The binder covers a stretch of a DUF4440 domain-containing protein from Pseudomonadota where helices and loops meet. Small and oily side chains lie across this surface, with charged ones around them.

Target sequence: MMSDTETTVRSLYAALERGDAAAALALFDPHIKWTEAKSSPYYQGTVEGVDAVVKTVLEPIANDFDKFVIEPVQFVTESDRCAAFGLYSGPVRATGRHLEADFVHLWTVRDGRLTSFRQYTDGAAWIEAFAKR

The starting design is a helical minibinder of 66 residues: SNEELKEILKELREKLRQLEEAADKYEKEGPKSEEERQAYLVYRVTLIFIKQAIGRIARKIEELSQ

All structures and outcomes here are computed, not measured.

The binder meets the target through its second helix. Each round makes substitutions in that binder chain and is compared with the baseline, the best design up to that point.

Round 1 puts leucine in place of Ile48, tyrosine in place of Phe49 and lysine in place of Arg56. Ile48 rests on the target's Leu58, Glu59 and Ala62, Phe49 on its Leu16, Gly19, Asp20 and Ala21, and Arg56 on its Lys67. The prediction: probably a much worse binder. The variant has no reliable placement on the target. Each substitution looks conservative, so the fit may be exacting, but their effects can't be separated.

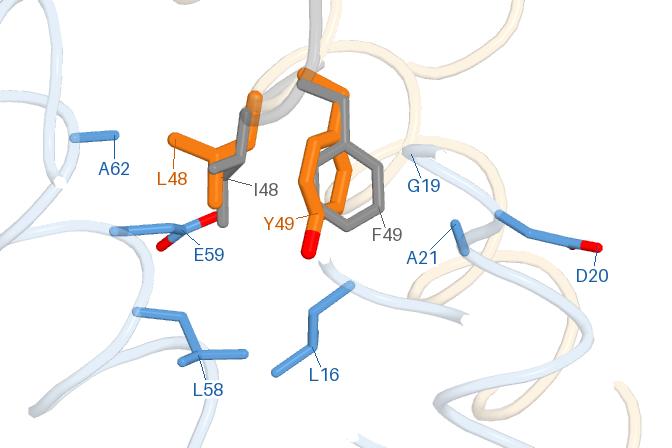
Tyrosine in place of Phe49 and leucine in place of Ile48, overlaid on the baseline pose near target Leu16, Ala21 and Leu58, with old side chains gray, new ones orange and target residues blue. Only one of the repeated predictions is pictured each time, with dashes for its possible hydrogen bonds; some don't hold up in repeat predictions, and the text doesn't count them.

Round 2 tries glutamate in place of Arg37, glutamine in place of Arg44, valine in place of Ile48 and threonine in place of Arg59. Arg37 grazes the target's Asp51. Arg44 forms salt bridges with target Asp51 and Glu59, and Arg59 with target Asp66. For this variant, predicted binding deteriorates. Its pose is uncertain, plausibly because so much positive charge is stripped from beside acidic residues.

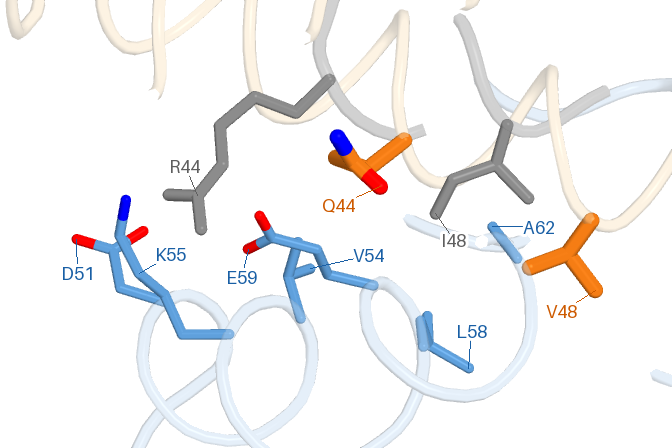
Glutamine in place of Arg44 and valine in place of Ile48, with target Asp51, Leu58 and Glu59.

Round 3 brings lysine in place of Arg44, leucine in place of Phe49, methionine in place of Gln52 and tyrosine in place of Gly55. Besides the established salt bridges and ring packing, only a light touch is involved, from Gln52 to target Ala62, Asp66 and Phe68. From what the model says, the set likely diminishes binding. No clear pose emerges. Lysine keeps arginine's charge without its broad hydrogen-bonding tip, and leucine lacks a flat ring; either could matter.

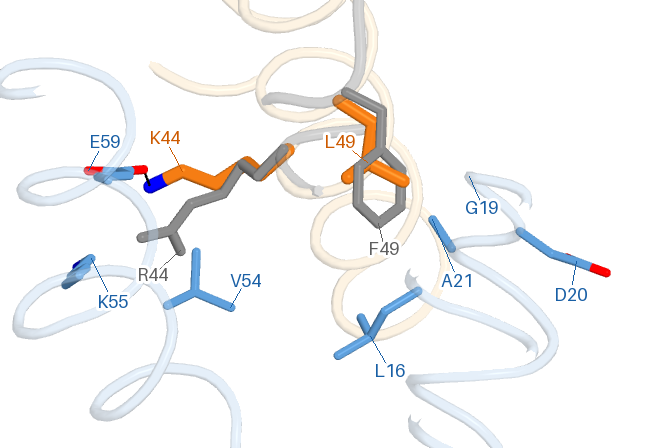
Leucine in place of Phe49 and lysine in place of Arg44, with target Leu16, Ala21 and Glu59.

Round 4 has proline in place of Val45, methionine in place of Gln52, leucine in place of Arg56 and tyrosine in place of Arg59. Val45 nestles among the target's Ala21, Leu25 and Val54, while the arginines reach its Lys67 and Asp66. The model says this greatly weakens the interface. It cannot place the binder with confidence. Proline is a natural suspect, since it interrupts backbone hydrogen bonding in the middle of the binding helix.

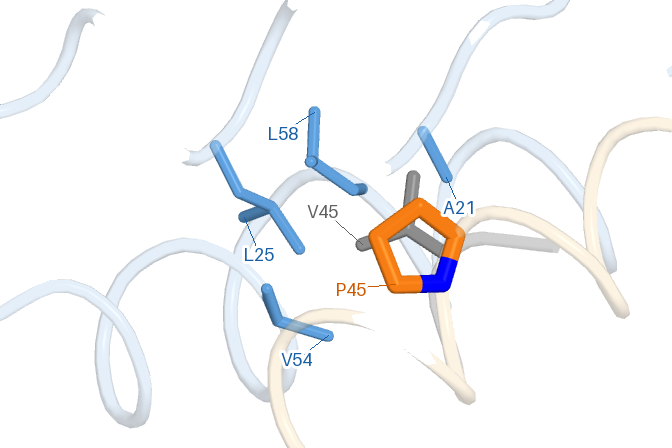
Proline in place of Val45, overlaid on the baseline pose by target Ala21, Leu25 and Val54.

Round 5 uses isoleucine in place of Pro31, valine in place of Ile48 and serine in place of Ala58. Of these, only Ile48 touches the target, at Leu58, Glu59 and Ala62. Predicted binding is improved, and this becomes the baseline. Val48 keeps the same partners. The binder's Gln52 now hydrogen-bonds to the backbone of target Phe65 and Phe68, and its Arg59 reaches target Pro91. The smaller valine may let the helix settle better, though it didn't rescue round 2 and the other substitutions could contribute.

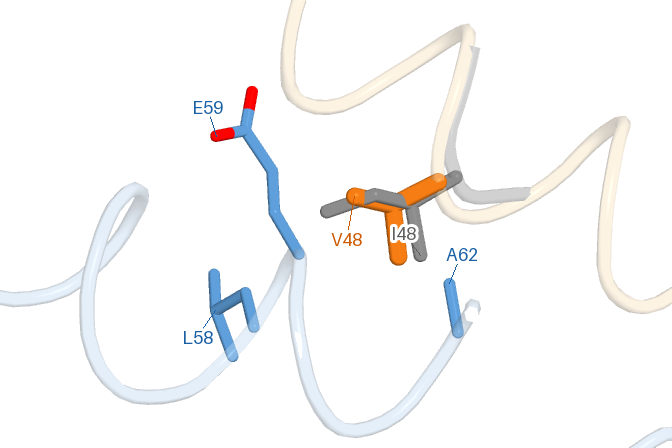
Valine in place of Ile48, with target Leu58, Glu59 and Ala62.

Round 6 puts phenylalanine in place of Leu41, which lies against the target's Asp51. The substitution is predicted to weaken binding sharply. No dependable pose remains, perhaps because a rigid ring is too bulky for this spot.

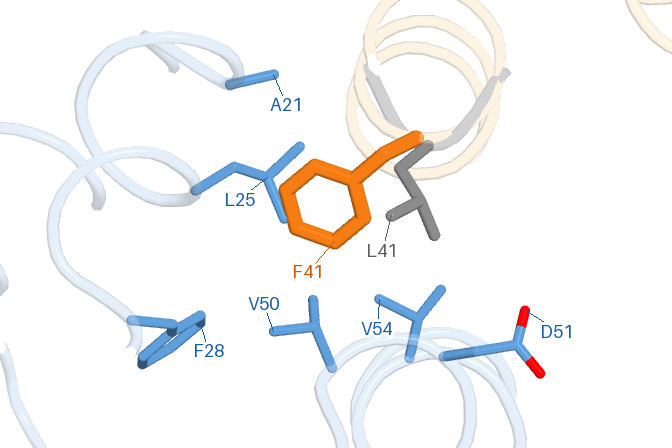
Phenylalanine in place of Leu41, overlaid on the baseline pose near target Leu25, Val50 and Asp51.

Round 7 tries histidine in place of Phe49, the ring lying across target Leu16, Gly19, Asp20 and Ala21. The model's verdict: probably a far worse binder. The complex becomes uncertain. Histidine is also flat, but smaller and more polar, which suggests that this patch wants a broad, nonpolar face.

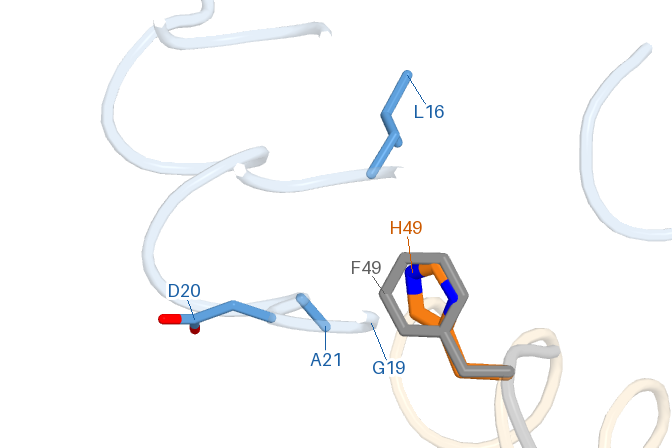
Histidine in place of Phe49, with target Leu16, Gly19, Asp20 and Ala21.

Round 8 combines threonine in place of Leu41, tyrosine in place of Arg44, lysine in place of Gly55 and tyrosine in place of Arg56. Leu41 and Arg44 both meet target Asp51, Gly55 skims target Asp66, and Arg56 leans on target Lys67. For this variant, binding probably deteriorates badly. The model finds no convincing arrangement. Tyrosine cannot replace Arg44's salt bridges, and threonine offers less packing surface than leucine.

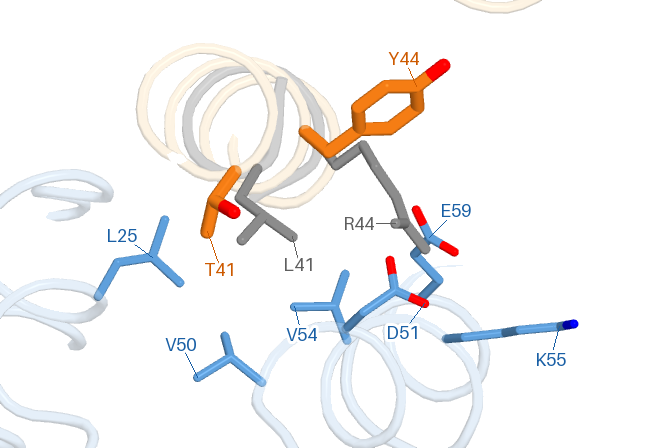
Tyrosine in place of Arg44 and threonine in place of Leu41, overlaid on the baseline pose by target Asp51, Val54 and Glu59.

Round 9 has phenylalanine in place of Leu41, lysine in place of Arg44, leucine in place of Val45 and tyrosine in place of Phe49. Together the old residues cover the target from Asp51 and Val54 across to Leu16. By the model's account, binding likely falls steeply. The pose is unresolved. Phe41 did comparable harm alone, so this says little about the other substitutions.

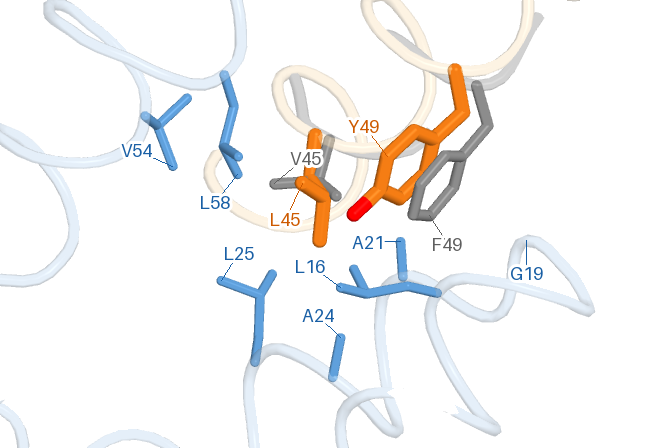
Tyrosine in place of Phe49 and leucine in place of Val45, overlaid on the baseline pose near target Leu16, Ala21 and Leu25.

Round 10 brings glutamine in place of Leu41, leucine in place of Lys51 and alanine in place of Arg59. Leu41 contacts target Asp51, Lys51 brushes target Ala62, and Arg59 engages target Asp66 and Pro91. The model says the interface is much weakened. It offers no trustworthy pose. Giving up nonpolar packing at one end of the site and a salt bridge at the other could explain that.

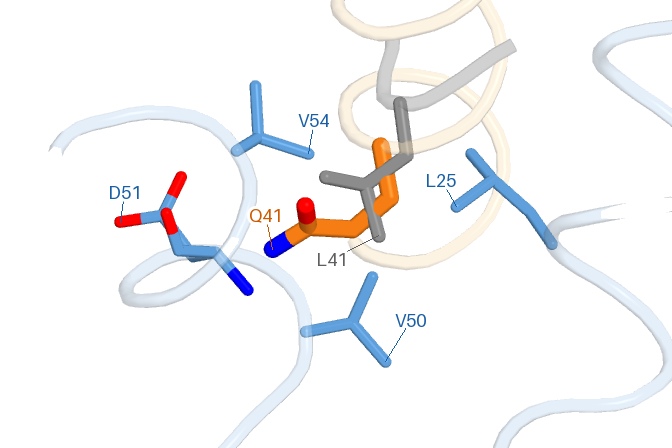
Glutamine in place of Leu41, with target Leu25, Val50, Asp51 and Val54.

Round 11 uses glutamine in place of Arg44, leucine in place of Phe49 and alanine in place of Gly55. The old residues supply salt bridges to target Asp51 and Glu59, packing around Ala21 and a faint touch on Asp66. Predicted binding is severely impaired. The binder has no settled position, probably because a charged anchor and an aromatic one go together.

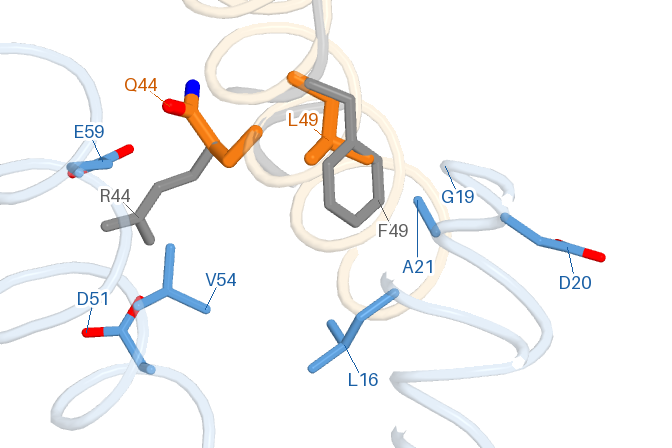
Leucine in place of Phe49 and glutamine in place of Arg44, overlaid on the baseline pose by target Ala21, Asp51 and Glu59.

Round 12 puts glycine in place of Glu36, alanine in place of Leu41, isoleucine in place of Tyr43 and isoleucine in place of Val48. Only Leu41 and Val48 have steady contacts, with target Asp51 and the patch around Leu58 respectively. The set is predicted to weaken binding greatly. Its pose is in doubt. The starting design docked with Ile48, so the shortened side chain at 41 or a helix loosened by glycine seems a likelier cause.

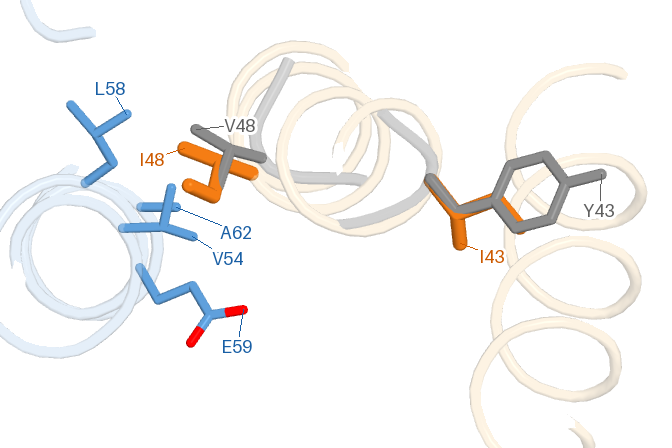
Isoleucine in place of both Val48 and Tyr43, overlaid on the baseline pose near target Leu58, Glu59 and Ala62.

Round 13 tries glutamate in place of Arg56, which lies along the target's Lys67. The prediction: probably a much better binder, and the new baseline. Glu56 keeps that packing and adds a salt bridge to the lysine, while the binder's Arg59 now also packs against its partner, target Asp66. The likely reason is that two neighbouring positive charges have become an attracting pair.

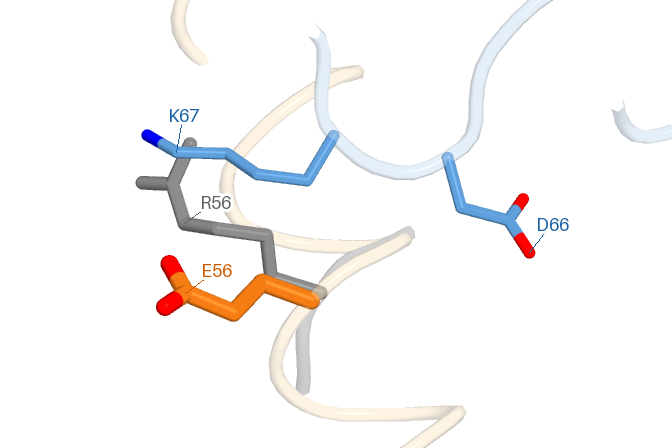
Glutamate in place of Arg56, with target Asp66 and Lys67.

Round 14 combines lysine in place of Arg44, isoleucine in place of Val45, alanine in place of Gly55 and glutamate in place of Arg59. The arginines pair with target Asp51, Glu59 and Asp66, Val45 fits among Ala21, Leu25 and Val54, and Gly55 skims Asp66. For this variant, modelled binding deteriorates sharply.

Lys44 holds target Glu59 but loses Asp51 and Val54, and the binder's new Glu59 makes no steady contact. Ile45 keeps its partners and Ala55 meets target Asp66. Nearby packing shifts, with binder Leu41 replacing Val42 against target Leu25. The lost salt bridges probably outweigh any packing gained.

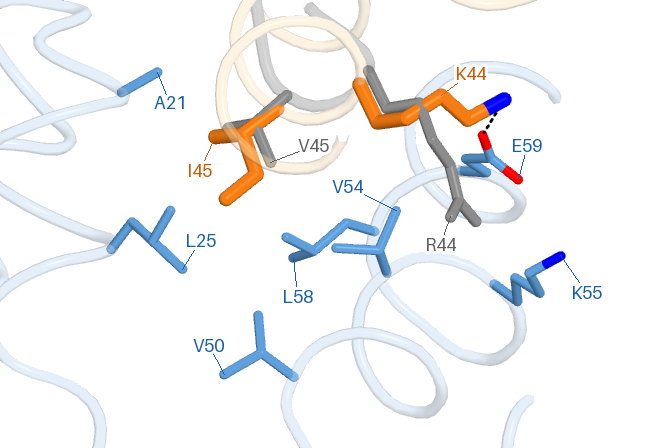
Isoleucine in place of Val45 and lysine in place of Arg44, with target Leu25, Val54 and Glu59.

Round 15 has threonine in place of Leu19, aspartate in place of Glu36 and tyrosine in place of Arg37. None holds a steady target contact in the baseline. From what the model says, these likely diminish binding. Tyr37 just grazes target Asp51, so contacts don't explain the drop. Threonine and aspartate are poorer helix formers than the residues they replace, which might unsettle the binder.

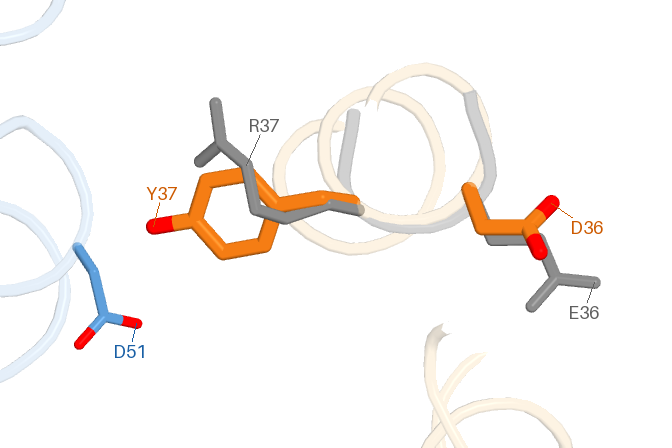
Tyrosine in place of Arg37 and aspartate in place of Glu36, with target Asp51.

Round 16 brings isoleucine in place of Ala23, phenylalanine in place of Tyr26, tyrosine in place of Arg37 and aspartate in place of Ala53. None of these steadily touches the target either. The model says the set strengthens the interface, and it becomes the baseline. Tyr37 again grazes target Asp51, and Asp53 lightly meets target Lys67. Extra negative charge near that lysine may help, as may altered packing within the binder, but no substitution is isolated. Tyr37 appears in both a loss and a gain.

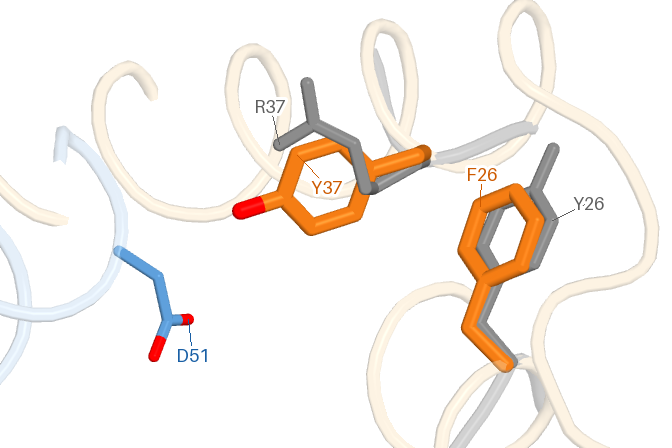
Tyrosine in place of Arg37 and phenylalanine in place of Tyr26, with target Asp51.

Round 17 puts proline in place of Asp53, which lightly touches target Lys67. Predicted binding is impaired. That touch disappears, and the binder's Arg59 leaves target Pro91. Proline probably distorts the helix as well as removing a useful charge.

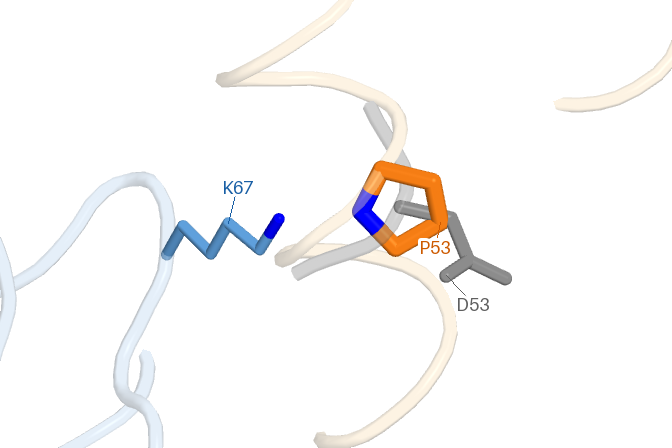
Proline in place of Asp53, with target Lys67.

The best design overall is the one from round 16. It carries Ile31, Val48 and Ser58 from round 5, Glu56 from round 13, and Ile23, Phe26, Tyr37 and Asp53. Its interface is confidently modelled, and it is predicted to bind far better than the start.

Final sequence: SNEELKEILKELREKLRQLEEAIDKFEKEGIKSEEEYQAYLVYRVTLVFIKQDIGEISRKIEELSQ

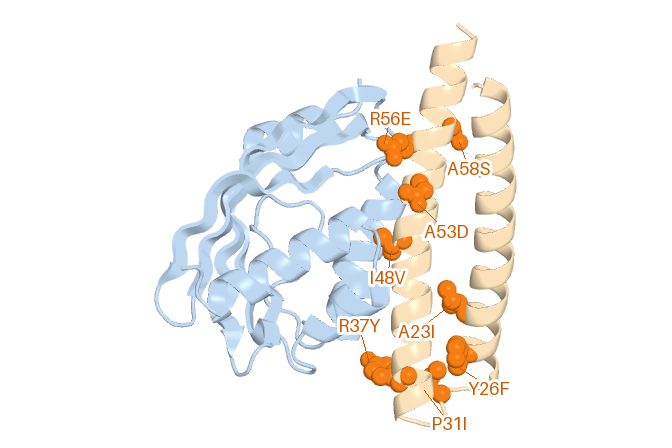
The final complex, with the target pale blue, the binder pale orange and side chains that differ from the start as orange spheres.

For this target, the predictions favor an unbroken helix with a closely fitted nonpolar face. Binder Leu41 lies on target Val50 and Asp51, Val42 on Ala22 and Leu25, Val45 among Ala21, Leu25 and Val54, and Val48 on Leu58, Glu59 and Ala62. Phe49 spreads a nonpolar ring over target Leu16 and Gly19 through Ala21.

Around that face, they favor matched charges: binder Arg44 for target Asp51 and Glu59, Arg59 for Asp66, and glutamate at 56 for Lys67, the clearest single gain. Binder Gln52 hydrogen-bonds to the backbone of target Phe65 and Phe68, and Lys51 to target Asn63.

The predictions argue against a bulky ring at 41, histidine at 49, proline within the binding helix and a positive charge facing target Lys67. Every variant replacing Arg44 or Arg59 also fares worse, though those substitutions always come with others.